The target was human pleckstrin homology-like domain family B member 1 (PHLDB1), in this sequence: SKVCRGYLVKMGGKIKSWKKRWFVFDRLKRTLSYYVDKHETKLKGVIYFQAIEEVYYDHLRSAAKKRFFRFTMVTESPNPALTFCVKTHDRLYYMVAPSAEAMRIWMDVIVTGAE

The starting binder was a nanobody of 127 residues: EVQLVESGGGLVQPGGSLRLSCAASGFDFDLYWMSWVRQAPGKGLEWIGRIVTRGSTNYNPSLKSLVTISRDNSKNTLYLQMNSLRAEDTATYYCARDILRIKNTKTGETTVYMDVWGQGTTVTVSS

This is the structural model for those sequences.
């Protein structure tokens, strides 16, 4: 599809808490944008496809690197199995999908867009 | 127990075709990207391609014309169709669960990381 829209829960940038954001993937504009809500009137951020360095399943990557990280209860994902990550050169985005089906869709569109 | 088991390898004549299968168990197969990789005798690993959960594929450019990757999520099975086989395609073929894509934004090079591998199935292309 050319466009994918939906809510994802993401870790905030300045205030480190999990926040619900309306994400818009646009293959033609080559952007992954997120807004306060589905009305798309207040843009909170834009991730350009060319800035995406990594896309991965968080719980599998984190398990492999567990020896080198300490985790706190505050930063733990509300649903680790449905958490995926997008890394750019200056930020690591943690997103939690509302369902397994949503996760597979978002992971697929993001990775194919970033290719 | 998370497991990947390849099958369908064997002896095939040059110019022939072969379809390999990879049976997945112990995890939710339709949630994950999958890759095929091969290793010729005495050589390093060569990535063949990747398929996302909804069927979009990306192939090693040097092999793109020779291979087709597909999946049947209802059967938890990954497939590799190979055509016009040559002696240099003799190798052990592995399926793997693909969990991480890394792109070098300056060169465009992509690296993948696979956390679960099958034991492999051997394809020999010989007269």
């Amino acid at each position: 599809s050319k466009v994918c829209r939906g809510y994802l829960v993401k870790m905030g940038g300045k205030i480190k808490s999990w926040k619900k954001r309306w994400f818009v993937f646009d293959r033609l504009k080559r952007t992954l944008s997120y807004y306060v809500d589905k009305h798309e009137t207040k843009l909170k951020g834009v991730i350009y496809f060319q800035a995406i360095e990594e896309v991965y399943y968080d719980h599998l990557r984190s398990a492999a690197k567990k020896r080198f990280f300490r985790f706190t209860m505050v930063t733990e994902s509300p649903n680790p199995a449905l958490t995926f990550c997008v890394k750019t050169h200056d930020r690591l985005y943690y997103m939690v999908a509302p369902s397994a089906e949503a996760m597979r869709i978002w992971m697929d569109v993001i990775v194919t867009g970033a290719e | 127990e998370v497991q990947l088991v390849e099958s369908g390898g064997g002896l095939v004549q040059p110019g022939g075709s072969l379809r390999l299968s990879c049976a997945a168990s112990g995890f939710d197969f339709d949630l994950y990207w999958m890759s095929w990789v091969r290793q010729a005798p005495g050589k390093g690993l060569e990535w063949i391609g990747r398929i996302v959960t909804r069927g979009s594929t990306n192939y090693n450019p040097s092999l793109k014309s020779l291979v087709t990757i597909s999946r049947d999520n209802s059967k938890n099975t990954l497939y590799l169709q190979m055509n016009s086989l040559r002696a240099e395609d003799t190798a052990t073929y592995y399926c793997a669960r693909d969990i991480l894509r890394i792109k070098n934004t300056k060169t465009g090079e992509t690296t993948v990381y696979m956390d679960v591998w099958g034991q492999g199935t051997t394809v020999t292309v010989s007269s």

The site combined a target strand, E53 to Y57, with a helix bearing R104, D108 and V111, plus loop residues such as L60, R61 and E115. The nanobody's CDR3 loop ran along the strand through backbone hydrogen bonds, CDR2 lay against the helix, and CDR1 touched both. Numbering is sequential along each chain and follows no antibody scheme. All structures and binding changes were computed, not measured.

The first mutant changed R to D at position 101, in CDR3. This variant was predicted to bind worse. R101 had made a backbone hydrogen bond with target V55 and rested against target V111, whereas the aspartate version could not be placed reliably. A short, charged side chain probably suited those nonpolar neighbours poorly. The starting design remained the running best.

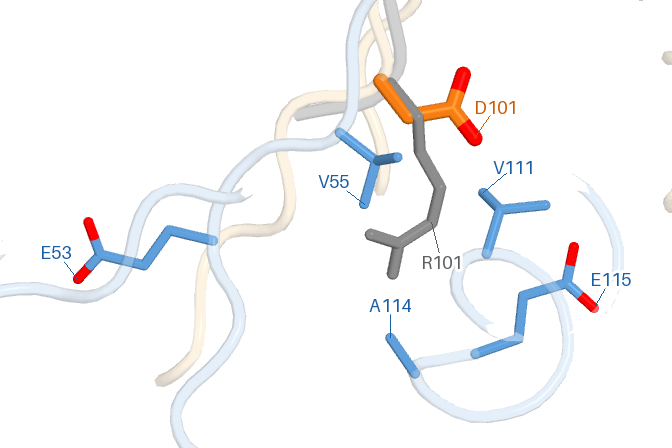
R to D at position 101, with the old side chain in gray, the new one in orange, and target residues including V55, V111 and E115 in blue. These views use one predicted model apiece and draw its polar contacts as dashes; a bond that most other predictions lack is treated as absent in the text.

The next mutant changed R to W at position 101. Scoring suggested better binding to the target. Tryptophan kept the backbone bond to target V55 and the contact with V111, while also lying against target I52, E53, E54, V55, A114 and E115. Its broad ring seemed to fill the space between strand and helix more fully than arginine had. W101 was carried forward.

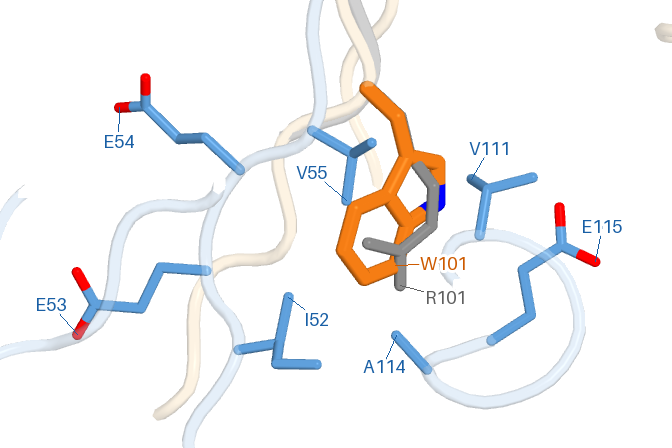
R to W at position 101, among target residues I52 to V55, V111, A114 and E115.

Further along CDR3 came T to S at position 105. Compared with the running best, this binder showed essentially no change in predicted affinity. Threonine had leaned on target E53, and serine, which keeps the hydroxyl but lacks the methyl group, hydrogen-bonded to it instead. Binder Y113 also met target A64. The exchange appeared to be an even one, and T105 stayed.

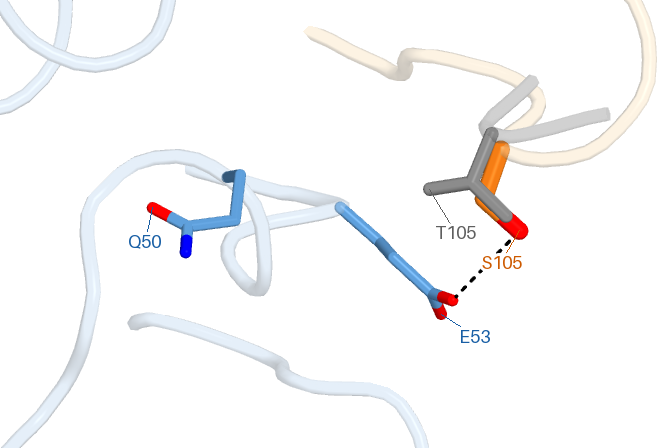
T to S at position 105, beside target Q50 and E53.

In CDR1, a mutant changed Y to Q at position 32. For this variant, the modelled interface bound better. Tyrosine had touched target Y57 and L60, while the smaller glutamine touched only Y57. Elsewhere, binder I99, L100 and Y113 gained contacts with target R61, E54 and A64, respectively, and binder L31, I99 and W101 lost theirs with target A100, Y57 and I52. This reshuffling offered no clear explanation for the gain. Q32 joined the running best.

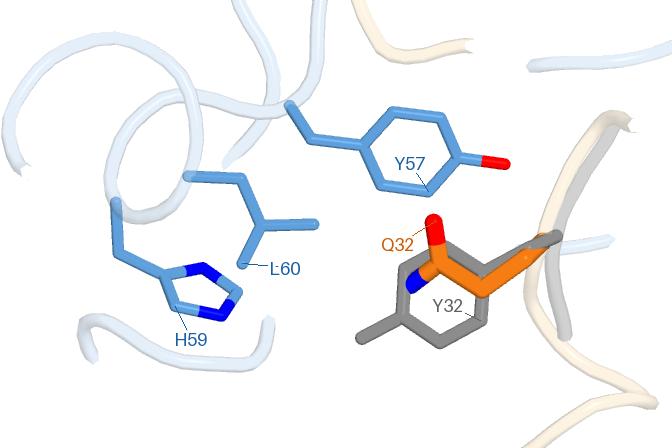
Y to Q at position 32, near target Y57, H59 and L60.

The next mutant paired D to K at position 28, in CDR1, with L to N at position 100, in CDR3. Scoring suggested far poorer binding. D28 had only grazed target A100, but binder L100 had nestled against target E54, Y56 and R61. No dependable arrangement emerged for the mutant complex. Losing leucine's packing was a plausible cause, although the charge reversal at position 28 could not be excluded. Neither change was kept.

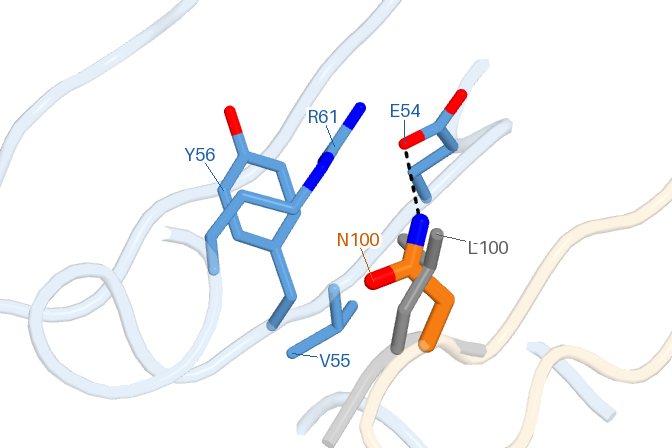
L to N at position 100, with target E54, V55, Y56 and R61.

Another pair was D to M at position 30, in CDR1, and T to N at position 105. Predicted affinity stayed about level with the running best. Methionine settled against target R104, which aspartate had hardly reached, and asparagine replaced threonine's glancing contacts with a hydrogen bond to target E53. Binder T53 gained hydrogen bonds to target R104, but contacts with target M103, R61 and A64 disappeared. Gains and losses may have cancelled, and both changes were left behind.

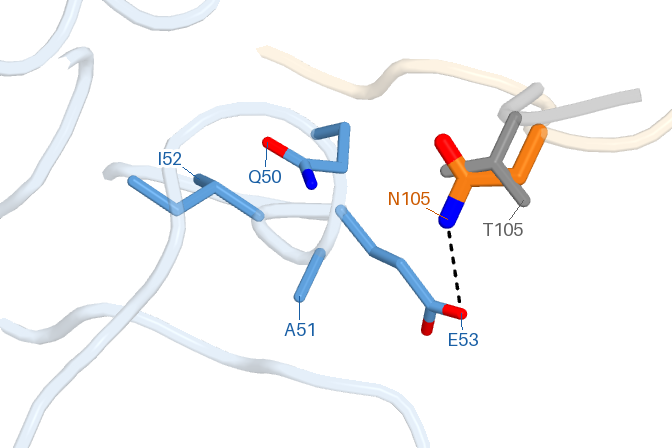
T to N at position 105, alongside target Q50, A51, I52 and E53.

Next came V to Y at position 52, in CDR2, together with L to K at position 100. This variant was expected to bind about as well as the running best. Valine had touched target D108; tyrosine also reached target V111 and T112 and hydrogen-bonded to E115. Lysine gave up leucine's contact with target R61 but formed a salt bridge with target E54. Meanwhile, binder R54 gained a salt bridge to target D108, and binder R50 lost its own to target E115. The added contacts brought no net benefit, and the pair was not retained.

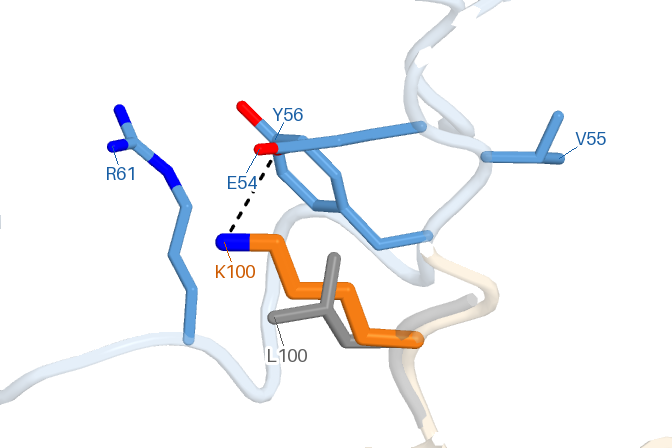
L to K at position 100, beside target E54, V55, Y56 and R61.

Within CDR3, a mutant combined L to R at position 100 with I to Y at position 102. Scoring suggested improved binding. Arginine formed a salt bridge with target E54 and preserved leucine's packing against target Y56, while tyrosine lay against E54 as isoleucine had. Binder K103 gained a hydrogen bond to the backbone of target F49, and binder Y113 left target A64. Arginine's long stem and flat, positive tip plausibly suited an acid beside an aromatic ring. Still, lysine had made the same bridge in a mutant with no overall gain, and neither change here was made alone. Both were carried forward.

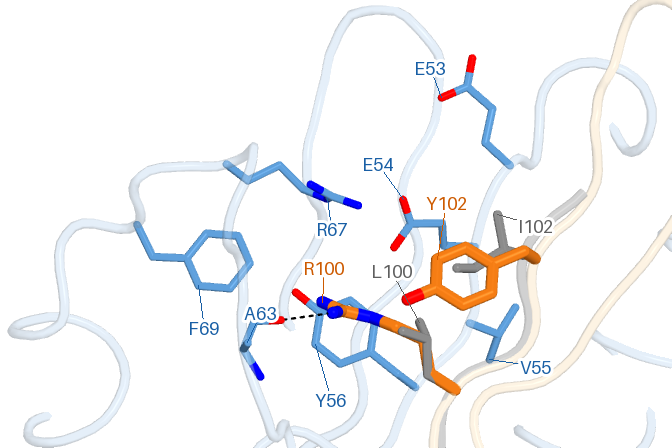
L to R at position 100 and I to Y at position 102, with target residues including E53, E54, V55 and Y56.

The following mutant changed V to Y at position 112, also in CDR3. Against the running best, it showed a loss of predicted affinity. Valine had made no lasting contact with the target, whereas tyrosine hydrogen-bonded to target E115. Binder V52 and W101 gained some packing, but binder K103 lost its bond to target F49. The new hydrogen bond may not have repaid the cost of taking polar groups out of water. The change was dropped.

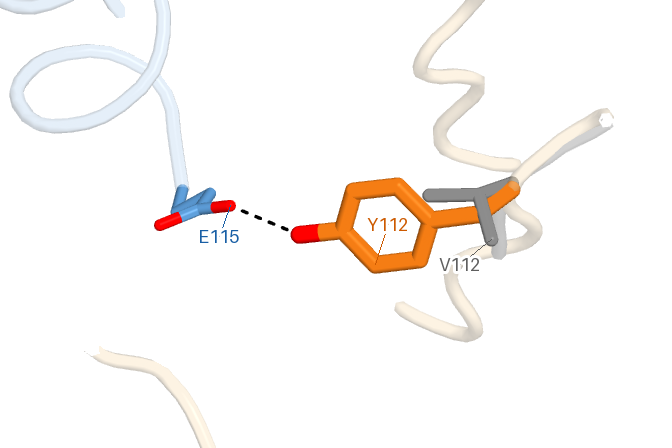
V to Y at position 112, near target E115.

Then came V to M at position 112. For this variant, computed binding was much the same. Like valine, the flexible methionine found no stable partner on the target, and the only new contact lay elsewhere, between binder L31 and target A100. The running best stood.

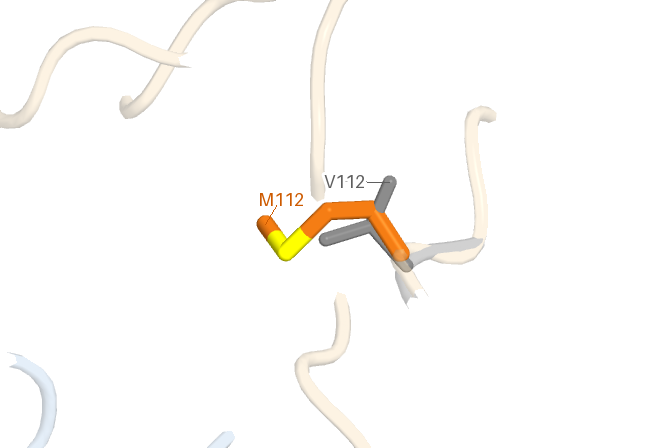
V to M at position 112, with no target residue near enough to be drawn.

Another CDR3 mutant changed I to W at position 99. Scoring suggested roughly unchanged binding. Tryptophan preserved isoleucine's backbone bond to target Y57 and its contact with L60, and added target Y56, R61 and K65. Binder T53 and R54 also made new contacts with target R104. The contacts did not explain why so much extra packing achieved so little, and I99 stayed.

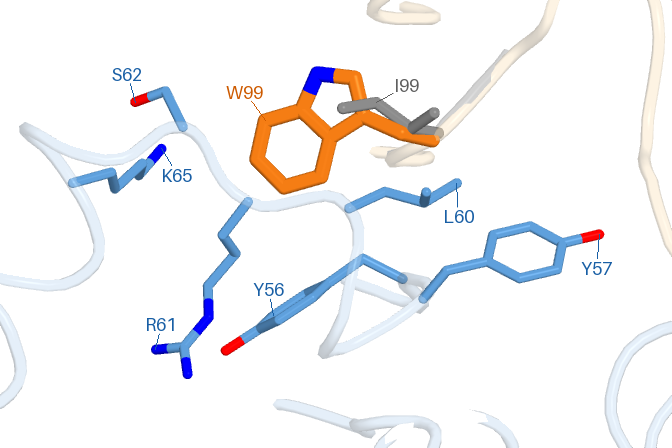
I to W at position 99, among target Y56, Y57, L60, R61, S62 and K65.

The next change was V to W at position 112. Relative to the running best, this binder showed a slight gain in predicted affinity. Where valine had lacked a steady partner, tryptophan rested on target V111. Neither methionine nor tyrosine had made that nonpolar contact, so the larger ring's reach may have accounted for the small benefit. W112 was kept.

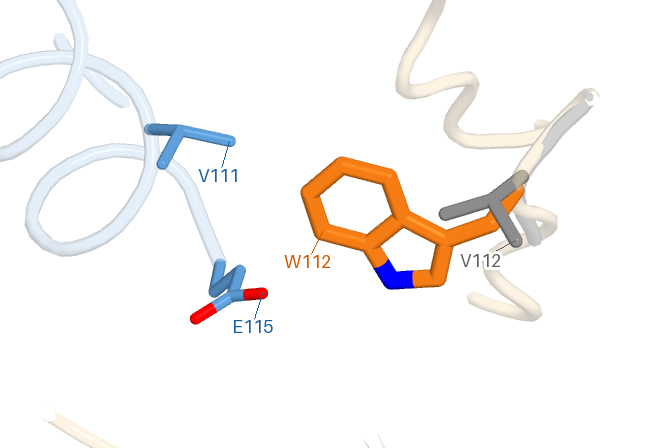
V to W at position 112, beside target V111 and E115.

A further mutant changed Y to R at position 102. This variant was predicted to bind worse. Both side chains lay against target E54, but arginine formed no salt bridge despite its opposite charge. Elsewhere, binder L31 shifted from target M103 to A100, and binder N58 gained a hydrogen bond to target E115. An uncharged ring may have fitted better in a stretch already carrying binder R100 and K103. Y102 remained.

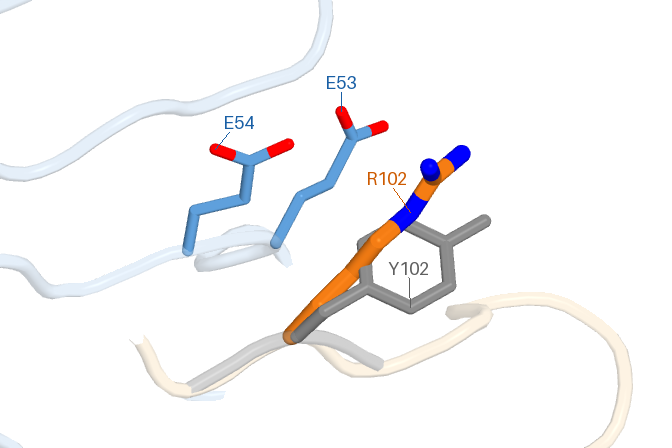
Y to R at position 102, next to target E53 and E54.

Another mutant changed R to E at position 100. Scoring suggested far poorer binding to the target. Arginine had bridged to target E54 and leaned on target Y56, while the glutamate version could not be positioned with any certainty. Replacing an attractive charge pair with two neighbouring acids was the likely cause. R100 was retained.

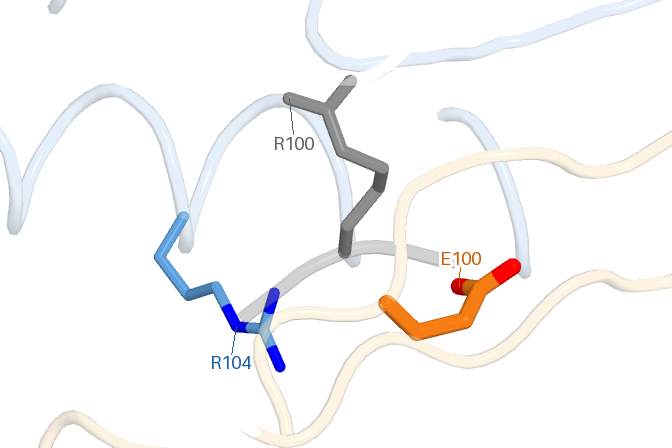
R to E at position 100, with the earlier binder overlaid on the new pose and target R104 drawn.

The best design overall carried Q32, R100, W101, Y102 and W112. It was predicted to bind far better than the start, through a confidently modelled interface, and had this sequence: EVQLVESGGGLVQPGGSLRLSCAASGFDFDLQWMSWVRQAPGKGLEWIGRIVTRGSTNYNPSLKSLVTISRDNSKNTLYLQMNSLRAEDTATYYCARDIRWYKNTKTGETTWYMDVWGQGTTVTVSS

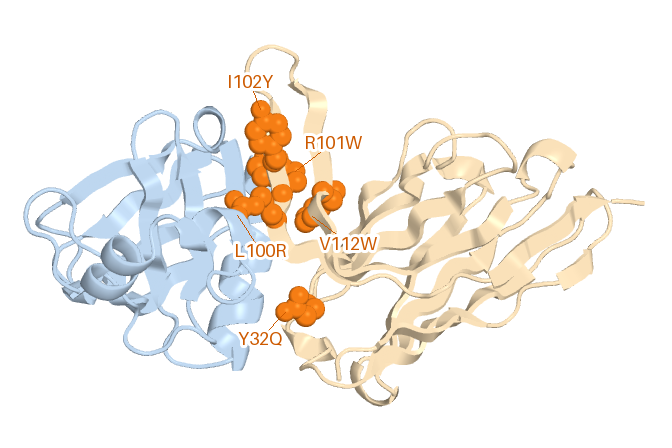
The whole final complex, with the target in pale blue, the binder in pale orange, and side chains that differ from the start as orange spheres.

Taken together, the predictions favored a binder whose CDR3 backbone, at positions 99, 101 and 103, paired with target Y57, V55 and E53. Around that pairing, binder W33 spanned strand and helix, T53 and R54 hydrogen-bonded to target D108, and binder R50 bridged to target E115, although these four residues were never varied. Among the binder side chains that were, the predictions favored a large aromatic at position 101, between target V55 and V111, and arginine at 100 together with tyrosine at 102, both against target E54. Glutamine was preferred to tyrosine at 32, and tryptophan at 112 added a little.

The predictions argued against acids at binder positions 100 and 101, arginine at 102, tyrosine at 112, and the combination of K28 with N100. Extra contacts from positions 30, 52, 99 and 105 brought no computed advantage in the mutants tried, so touching more of this target was not enough by itself.